The target is a DUF3168 domain-containing protein from Alphaproteobacteria.

Target sequence: MGKIERWIRQKLGSAVAAGSGEWAASPPSNFGQPIYKFADGSMTLTLSELGFSYDGPTPGIERRYDEVEALELAPLENIMRLRGDLNAPITIGVIIRGASVPVEMRWPLRVYSNVATVLDRIVRELA

Starting binder: MSREEMLVEIIRNLMKKYEDDIKNLYFIISLIEFLIQQVKSEESRKELKELKKEVEERIKELEQ

A model of the two together, with the target as the first chain:
Amino acid sequence: MGKIERWIRQKLGSAVAAGSGEWAASPPSNFGQPIYKFADGSMTLTLSELGFSYDGPTPGIERRYDEVEALELAPLENIMRLRGDLNAPITIGVIIRGASVPVEMRWPLRVYSNVATVLDRIVRELA
Amino acid sequence: MSREEMLVEIIRNLMKKYEDDIKNLYFIISLIEFLIQQVKSEESRKELKELKKEVEERIKELEQ
Repeated sequence: MGKIERWIRQKLGSAVAAGSGEWAASPPSNFGQPIYKFADGSMTLTLSELGFSYDGPTPGIERRYDEVEALELAPLENIMRLRGDLNAPITIGVIIRGASVPVEMRWPLRVYSNVATVLDRIVRELA
Repeated sequence: MSREEMLVEIIRNLMKKYEDDIKNLYFIISLIEFLIQQVKSEESRKELKELKKEVEERIKELEQ
């Protein structure tokens, strides 16, 4: 088991146990073995060995982790302004290597912390 | 009330609102874990750790 898969299973284990997302059983793709899948209404996330895909309000994102320069996480003030509304959307910016404009993911607060935490470490330390 | 004290109060309100909802209690734990790494005050961090423990205990009660 690679370090990225180990981290994903370690970080998201409680979420899967609580019914938030599921361990993937899909065949390998260009990003290797899918590991974790999550869907919340129109928004979906797949985390694979080598990359991830996000599909939600347009545009979608399909990127290898090593194509991502960094994530721009929401400032604490933006989270506070939501006043605990778990359905309120928060943006994660995705800075792509060589691109001039970040792409964006939008997530409700209820899932934001897991998505931000799992991807941020993959991009910064593991990929 | 400081900014971080307001944040802790938001978490307390979430815990009360969703006290019987195991799925949202797990989401509240995830939010607390994220905020523990973001707050600057050790007092706020300590209080968030205590709230996390309270949420975990509530989940155990609900799962019996």

All structures and binding effects here come from computation rather than measurement.

## Round 1

What do the binder mutations R3->G and L14->Q do to the interaction with the target?

Prediction: They loosen it greatly. In the starting design, the first incumbent, R3 forms a salt bridge with target E77 and lies against M80, while L14 rests on target G84 and L86. Glycine removes a side chain and can weaken a helix, and glutamine makes a greasy contact polar. Either could explain why the variant cannot be placed reliably.

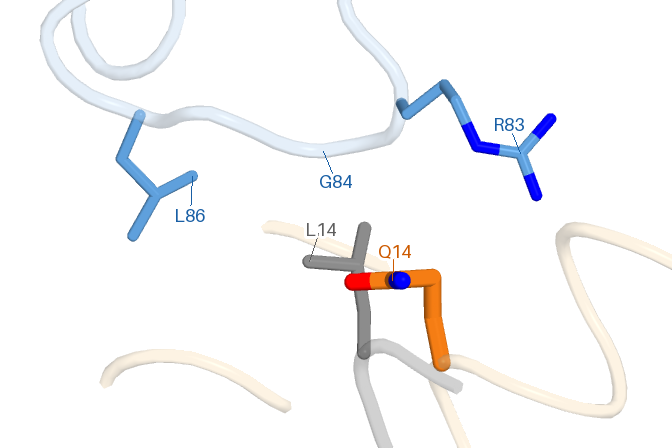
L14->Q near target R83, G84 and L86, with the old side chain gray, the new one orange and target residues blue. Dashes in these pictures mark polar contacts in a single prediction; the discussion ignores those that don't recur across predictions.

## Round 2

If L31->W were made, would you call the result a stronger or weaker binder?

Prediction: Weaker. L31, in the binder's second helix, sits against target L109. The variant's binding position is uncertain, but tryptophan may be too bulky for this spot.

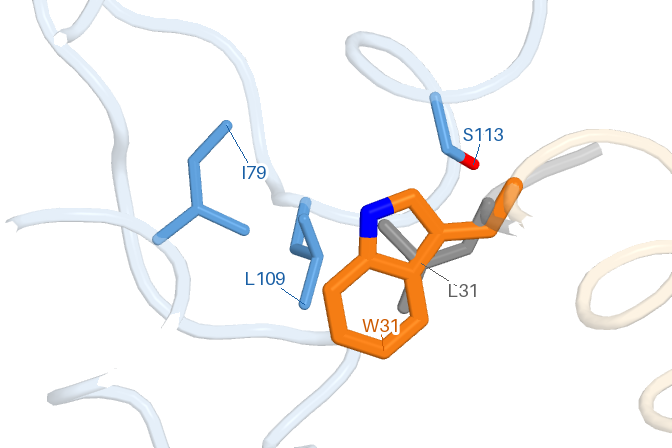
L31->W with target I79, L109 and S113.

## Round 3

What happens to binding in the variant with L14->F, L31->V and F34->M?

Prediction: It likely goes down. Besides altering the leucines facing target L86 and L109, this removes the ring that F34 lays against target I79, Y112 and S113. The replacements are all hydrophobic, which suggests that shape matters too, though no dependable complex emerges to show where the fit fails.

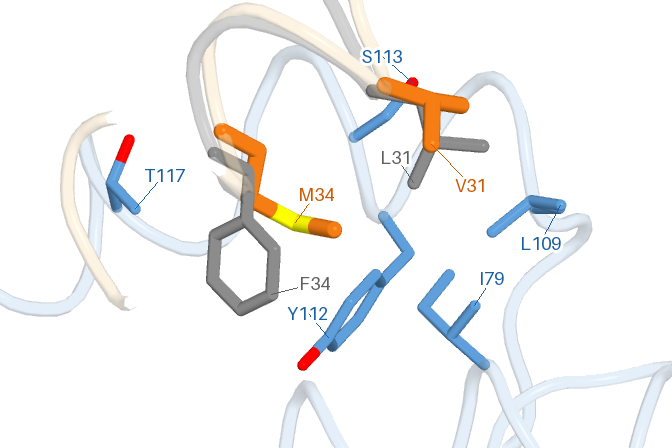
F34->M and L31->V with target I79, L109, Y112, S113 and T117.

## Round 4

How do Y26->F and L31->Q alter the interaction between binder and target?

Prediction: It is greatly diminished. Y26, which touches target A18, loses only its hydroxyl, whereas position 31 turns polar beside target L109. The latter seems the likelier cause, but the mutations are not separated and the binding mode is unresolved.

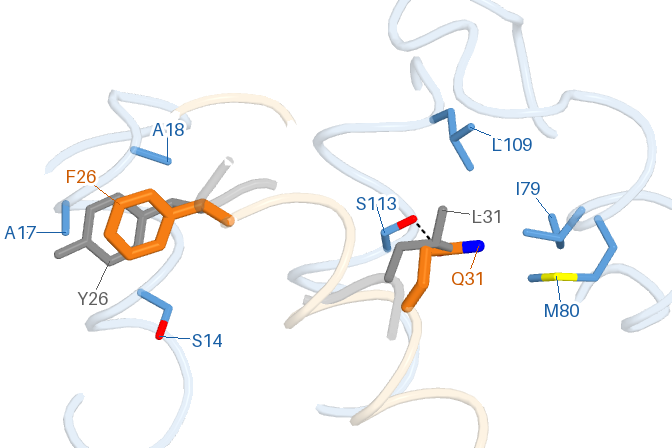
L31->Q and Y26->F with target residues including A18, I79, L109 and S113.

## Round 5

What do L14->F, K23->A and L31->V do to the interaction?

Prediction: They loosen it. K23 only grazes target A18, so suspicion falls on the leucine replacements shared with round 3. Phenylalanine may crowd target G84 and L86, and valine may fall short of L109, but the variant's placement is too doubtful to tell.

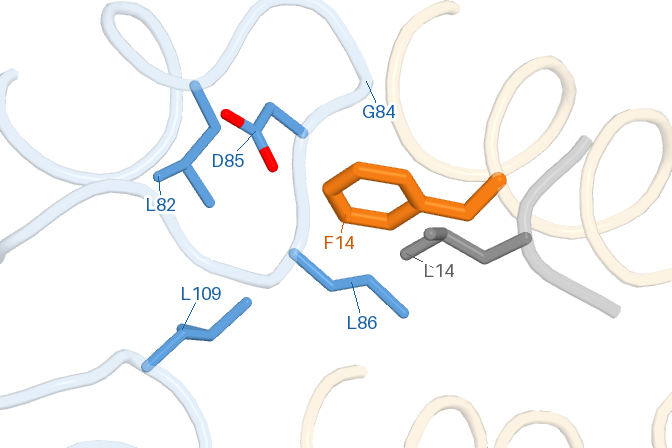
L14->F with target L82, G84, D85, L86 and L109.

## Round 6

Would L7->A with L14->F give a stronger or weaker binder?

Prediction: Weaker, with no trustworthy bound arrangement. L7, in the first helix, covers target L76 and M80, and alanine probably leaves them exposed. L14->F recurs in these setbacks, though never by itself.

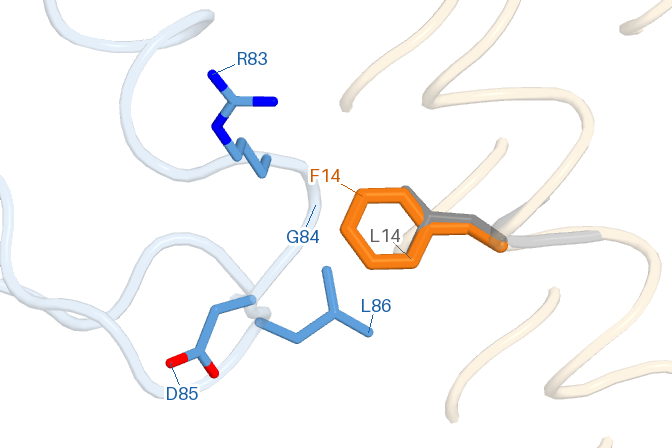
L14->F, overlaid on the earlier design's pose, with target R83, G84, D85 and L86.

## Round 7

What happens to binding in the F34->Y variant?

Prediction: It likely goes up sharply. Tyrosine keeps the ring's contacts with target I79, Y112 and S113, reaches A116 and adds a hydrogen bond to Y112. Binder L31 also gains a backbone hydrogen bond with target S113. The added hydroxyl appears to anchor a ring that already fits. This variant becomes the incumbent.

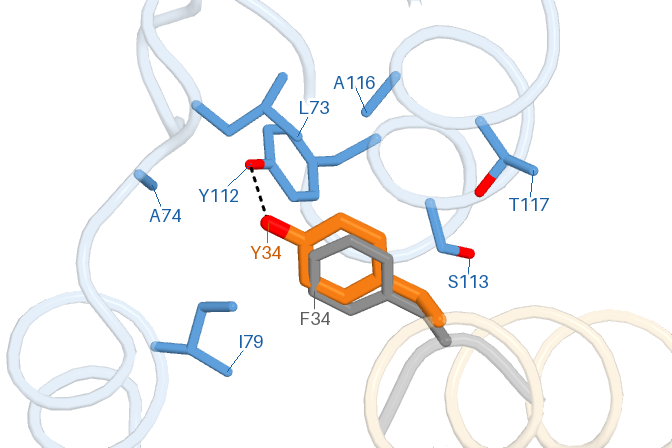
F34->Y with target residues including I79, Y112, S113 and A116.

## Round 8

How does M15->L alter the interaction?

Prediction: It is essentially unaltered. Neither side chain at this first-helix position makes lasting contact with the target, which probably explains the indifference. The incumbent keeps M15.

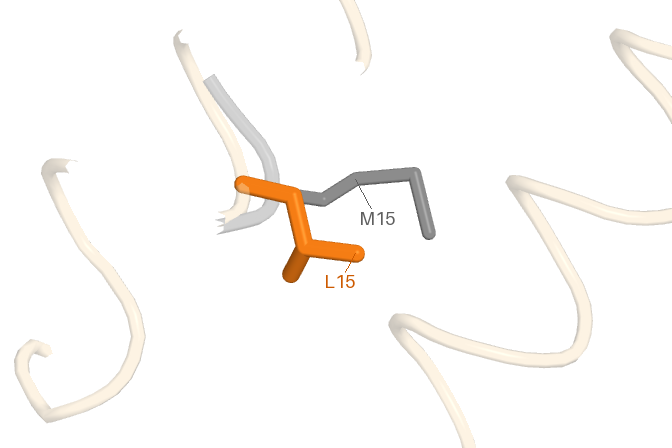
M15->L, with no target residue near enough to show.

## Round 9

What do L7->V, I10->A and E33->Q do to the interaction?

Prediction: They loosen it greatly, leaving no credible complex. L7 and I10 together cover target L76, M80 and R83, and both shrink. Glutamine also lacks the charge for E33's salt bridge with target K11. Lost packing, lost charge or both could be responsible.

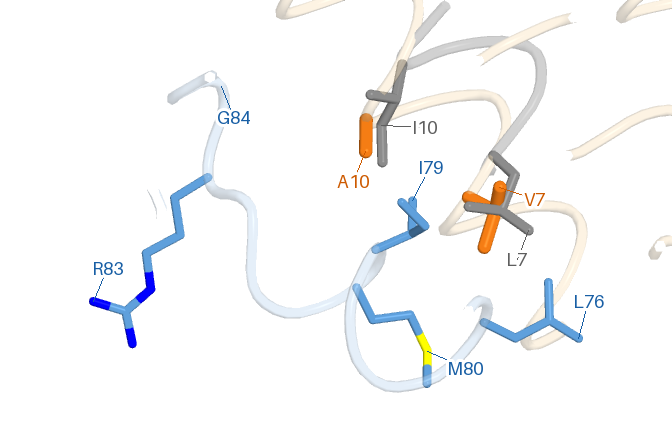
L7->V and I10->A with target L76, I79, M80, R83 and G84.

## Round 10

If K60->R were made, would the binder be stronger or weaker?

Prediction: Neither; it is comparable to the incumbent. The swap preserves a positive charge in the third helix, and neither residue engages the target steadily. It is not carried forward.

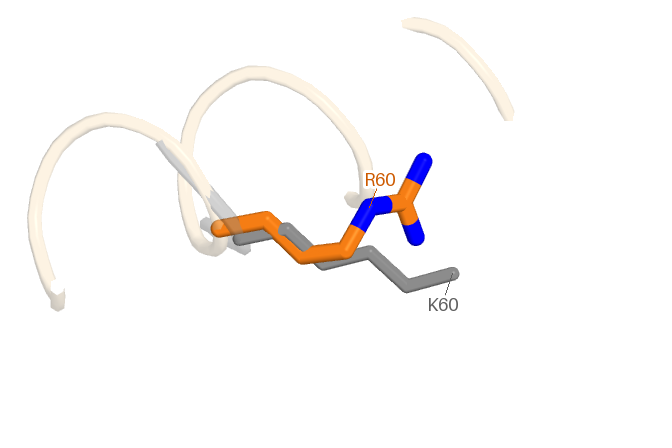
K60->R, with no target residue within drawing range.

## Round 11

What happens to binding with L14->M and Y34->R?

Prediction: It likely drops steeply. Arginine can form hydrogen bonds, but it replaces the ring against target I79 and Y112 with a flexible, charged chain. That is a plausible cause, although methionine may also fit target G84 and L86 less well. The variant finds no convincing position on the target.

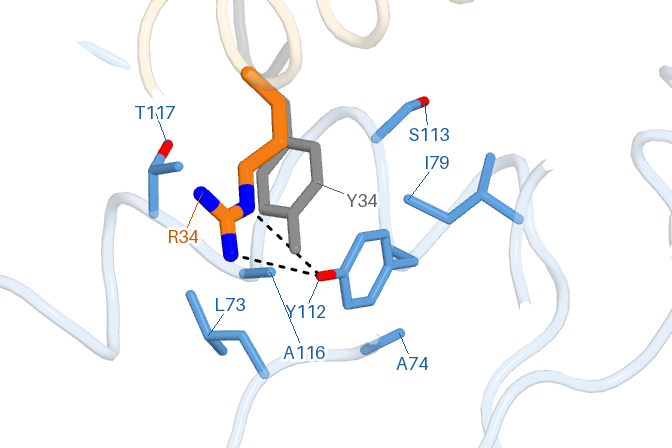
Y34->R with target residues including I79, Y112, S113 and A116.

## Round 12

How do E19->K and F27->S alter the interaction?

Prediction: They leave it about the same. Position 19 lies in a loop with no persistent target contact. F27 touches target S20 and R110, and serine retains only R110, so the ring seems dispensable. Neither mutation is kept.

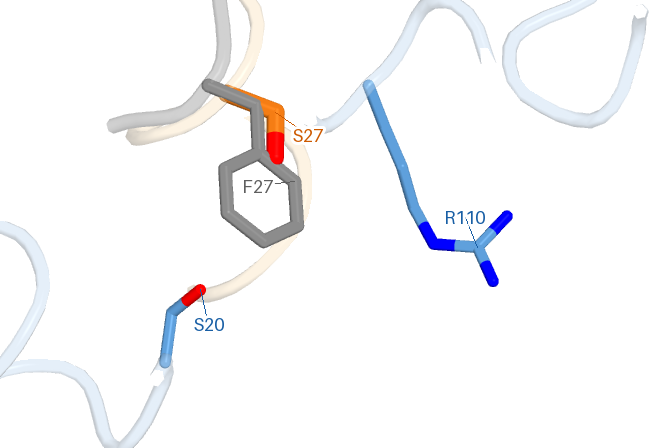
F27->S with target S20 and R110.

## Round 13

What do L14->E, K23->L and N24->H do to the interaction?

Prediction: They loosen it greatly. E14 forms a salt bridge with target R83 but gives up G84 and L86. H24 merely brushes target G84 and L86, where N24 sat firmly on L86, and L23 loses lysine's faint contacts.

The binder shifts: F27 and Y34 find new hydrophobic partners, but R3 leaves target M80, Y18 leaves L86 and Y26 leaves S14. The new charge pair apparently cannot offset the disturbed fit.

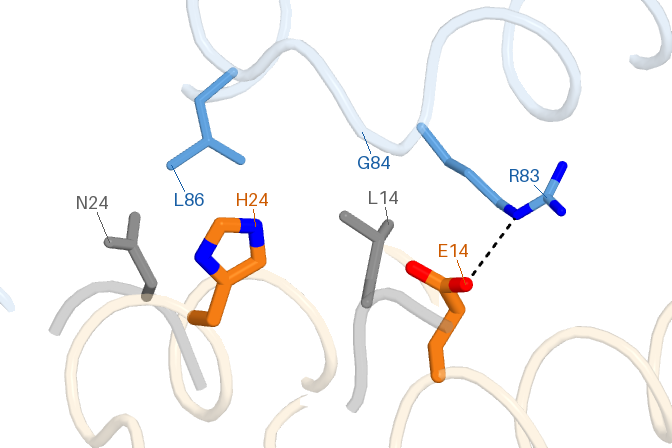
L14->E and N24->H with target R83, G84 and L86.

## Round 14

Would L7->M, E33->H and L35->M make a stronger or weaker binder?

Prediction: Much weaker. M7 holds target M80 but lets go of L76, and H33 loses the salt bridge to target K11. M35, like the leucine before it, hardly reaches the target. Elsewhere, binder F27 replaces L14 on target L86, and S30 moves its hydrogen bond from target N114 to S113. As in round 9, positions 7 and 33 change together, so their effects cannot be separated.

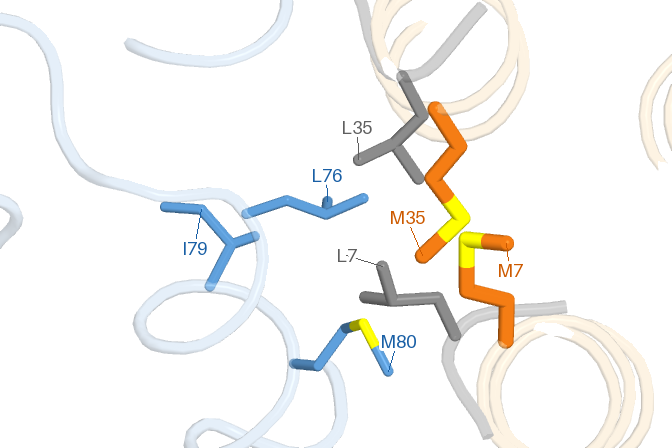
L7->M and L35->M with target L76, I79 and M80.

## Round 15

What happens to binding with S2->T, R3->V and I10->M?

Prediction: It likely goes up. V3 gives up the salt bridge with target E77 and the contact with M80, lying against L76 and E77 instead. M10 keeps target R83 and trades M80 for G84, while T2 stays clear of the interface. Binder L7 now reaches target I79, F27 reaches L86 and S30 hydrogen-bonds to S113, although some contacts lapse, including L14's with L86.

Better seating of the first helix may outweigh the lost salt bridge, but no single mutation can take the credit. All three enter the incumbent.

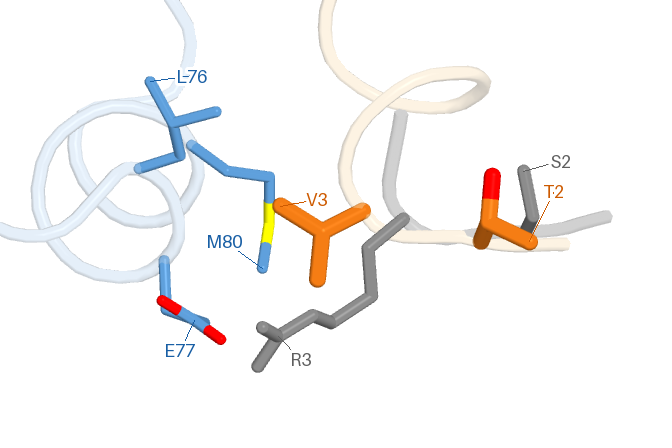
R3->V and S2->T with target L76, E77 and M80.

## Round 16

How do N24->T and F27->E alter the interaction?

Prediction: It is enhanced. E27 gives up the ring's contacts with target L86 and L109 but stays against R110 and forms a salt bridge with it. T24 only skims target L86 and R110. Binder V3 picks up target M80 and Y34 settles against S113, while S30 loses a hydrogen bond to S113.

Since removing the ring made little difference in round 12, charge pairing is a reasonable explanation, though N24->T may contribute. Both mutations join the incumbent.

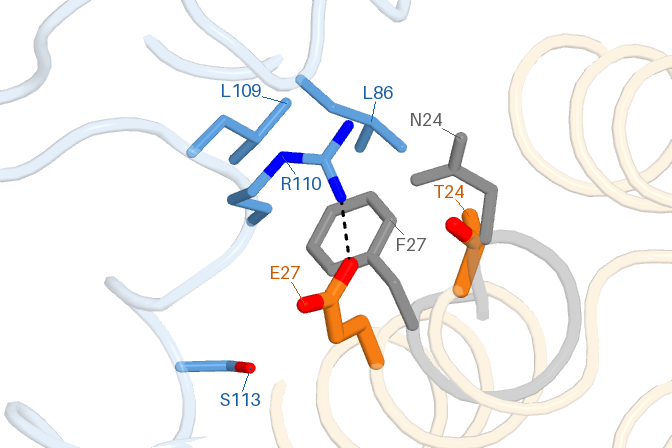
F27->E and N24->T with target L86, L109, R110 and S113.

## Round 17

What do E27->N, E33->P and Q38->M do to the interaction?

Prediction: They loosen it greatly. The charges paired with target R110 and K11 disappear, proline probably distorts the second helix, and the side chain against target L76 changes. With no reliable bound structure, the blame cannot be divided. The incumbent stands.

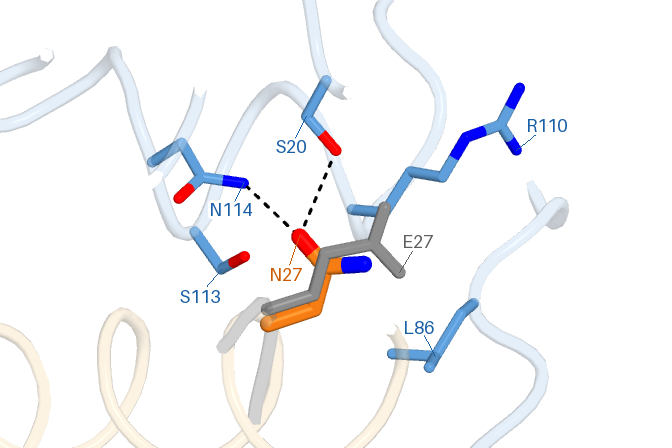
E27->N with target S20, L86, R110, S113 and N114.

## What the predictions favor

The best design is the round 16 incumbent, carrying S2->T, R3->V, I10->M, N24->T, F27->E and F34->Y. Its interface is modelled with confidence, and it is predicted to bind far better than the start.

Final binder: MTVEEMLVEMIRNLMKKYEDDIKTLYEIISLIEYLIQQVKSEESRKELKELKKEVEERIKELEQ

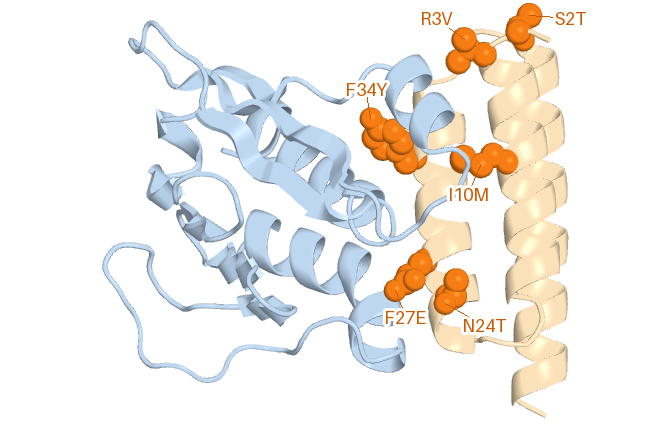
The final complex, with the target pale blue, the binder pale orange and side chains that differ from the start as orange spheres.

The predictions favor hydrophobic side chains along the binder's first helix. V3, M6 and L7 cover the target patch of L76, I79 and M80, while M10, L14 and Y18 continue across target R83, G84 and L86.

On the second helix, the clearest preference is tyrosine at 34, whose ring meets target L73, I79, Y112 and S113 and which hydrogen-bonds to Y112. Glutamates at 27 and 33 complement target R110 and K11. Small, polar S30 hydrogen-bonds to target S113 and N114, and Q38 rests on L76.

The predictions argue against tryptophan at 31 and, more tentatively because the mutations came in groups, against any replacement of the leucines at 7, 14 and 31, loss of the ring at 34, or loss of the charge at 33, especially to proline. Conservative changes away from the interface offer little, and a new salt bridge seems worthwhile only when the surrounding fit survives.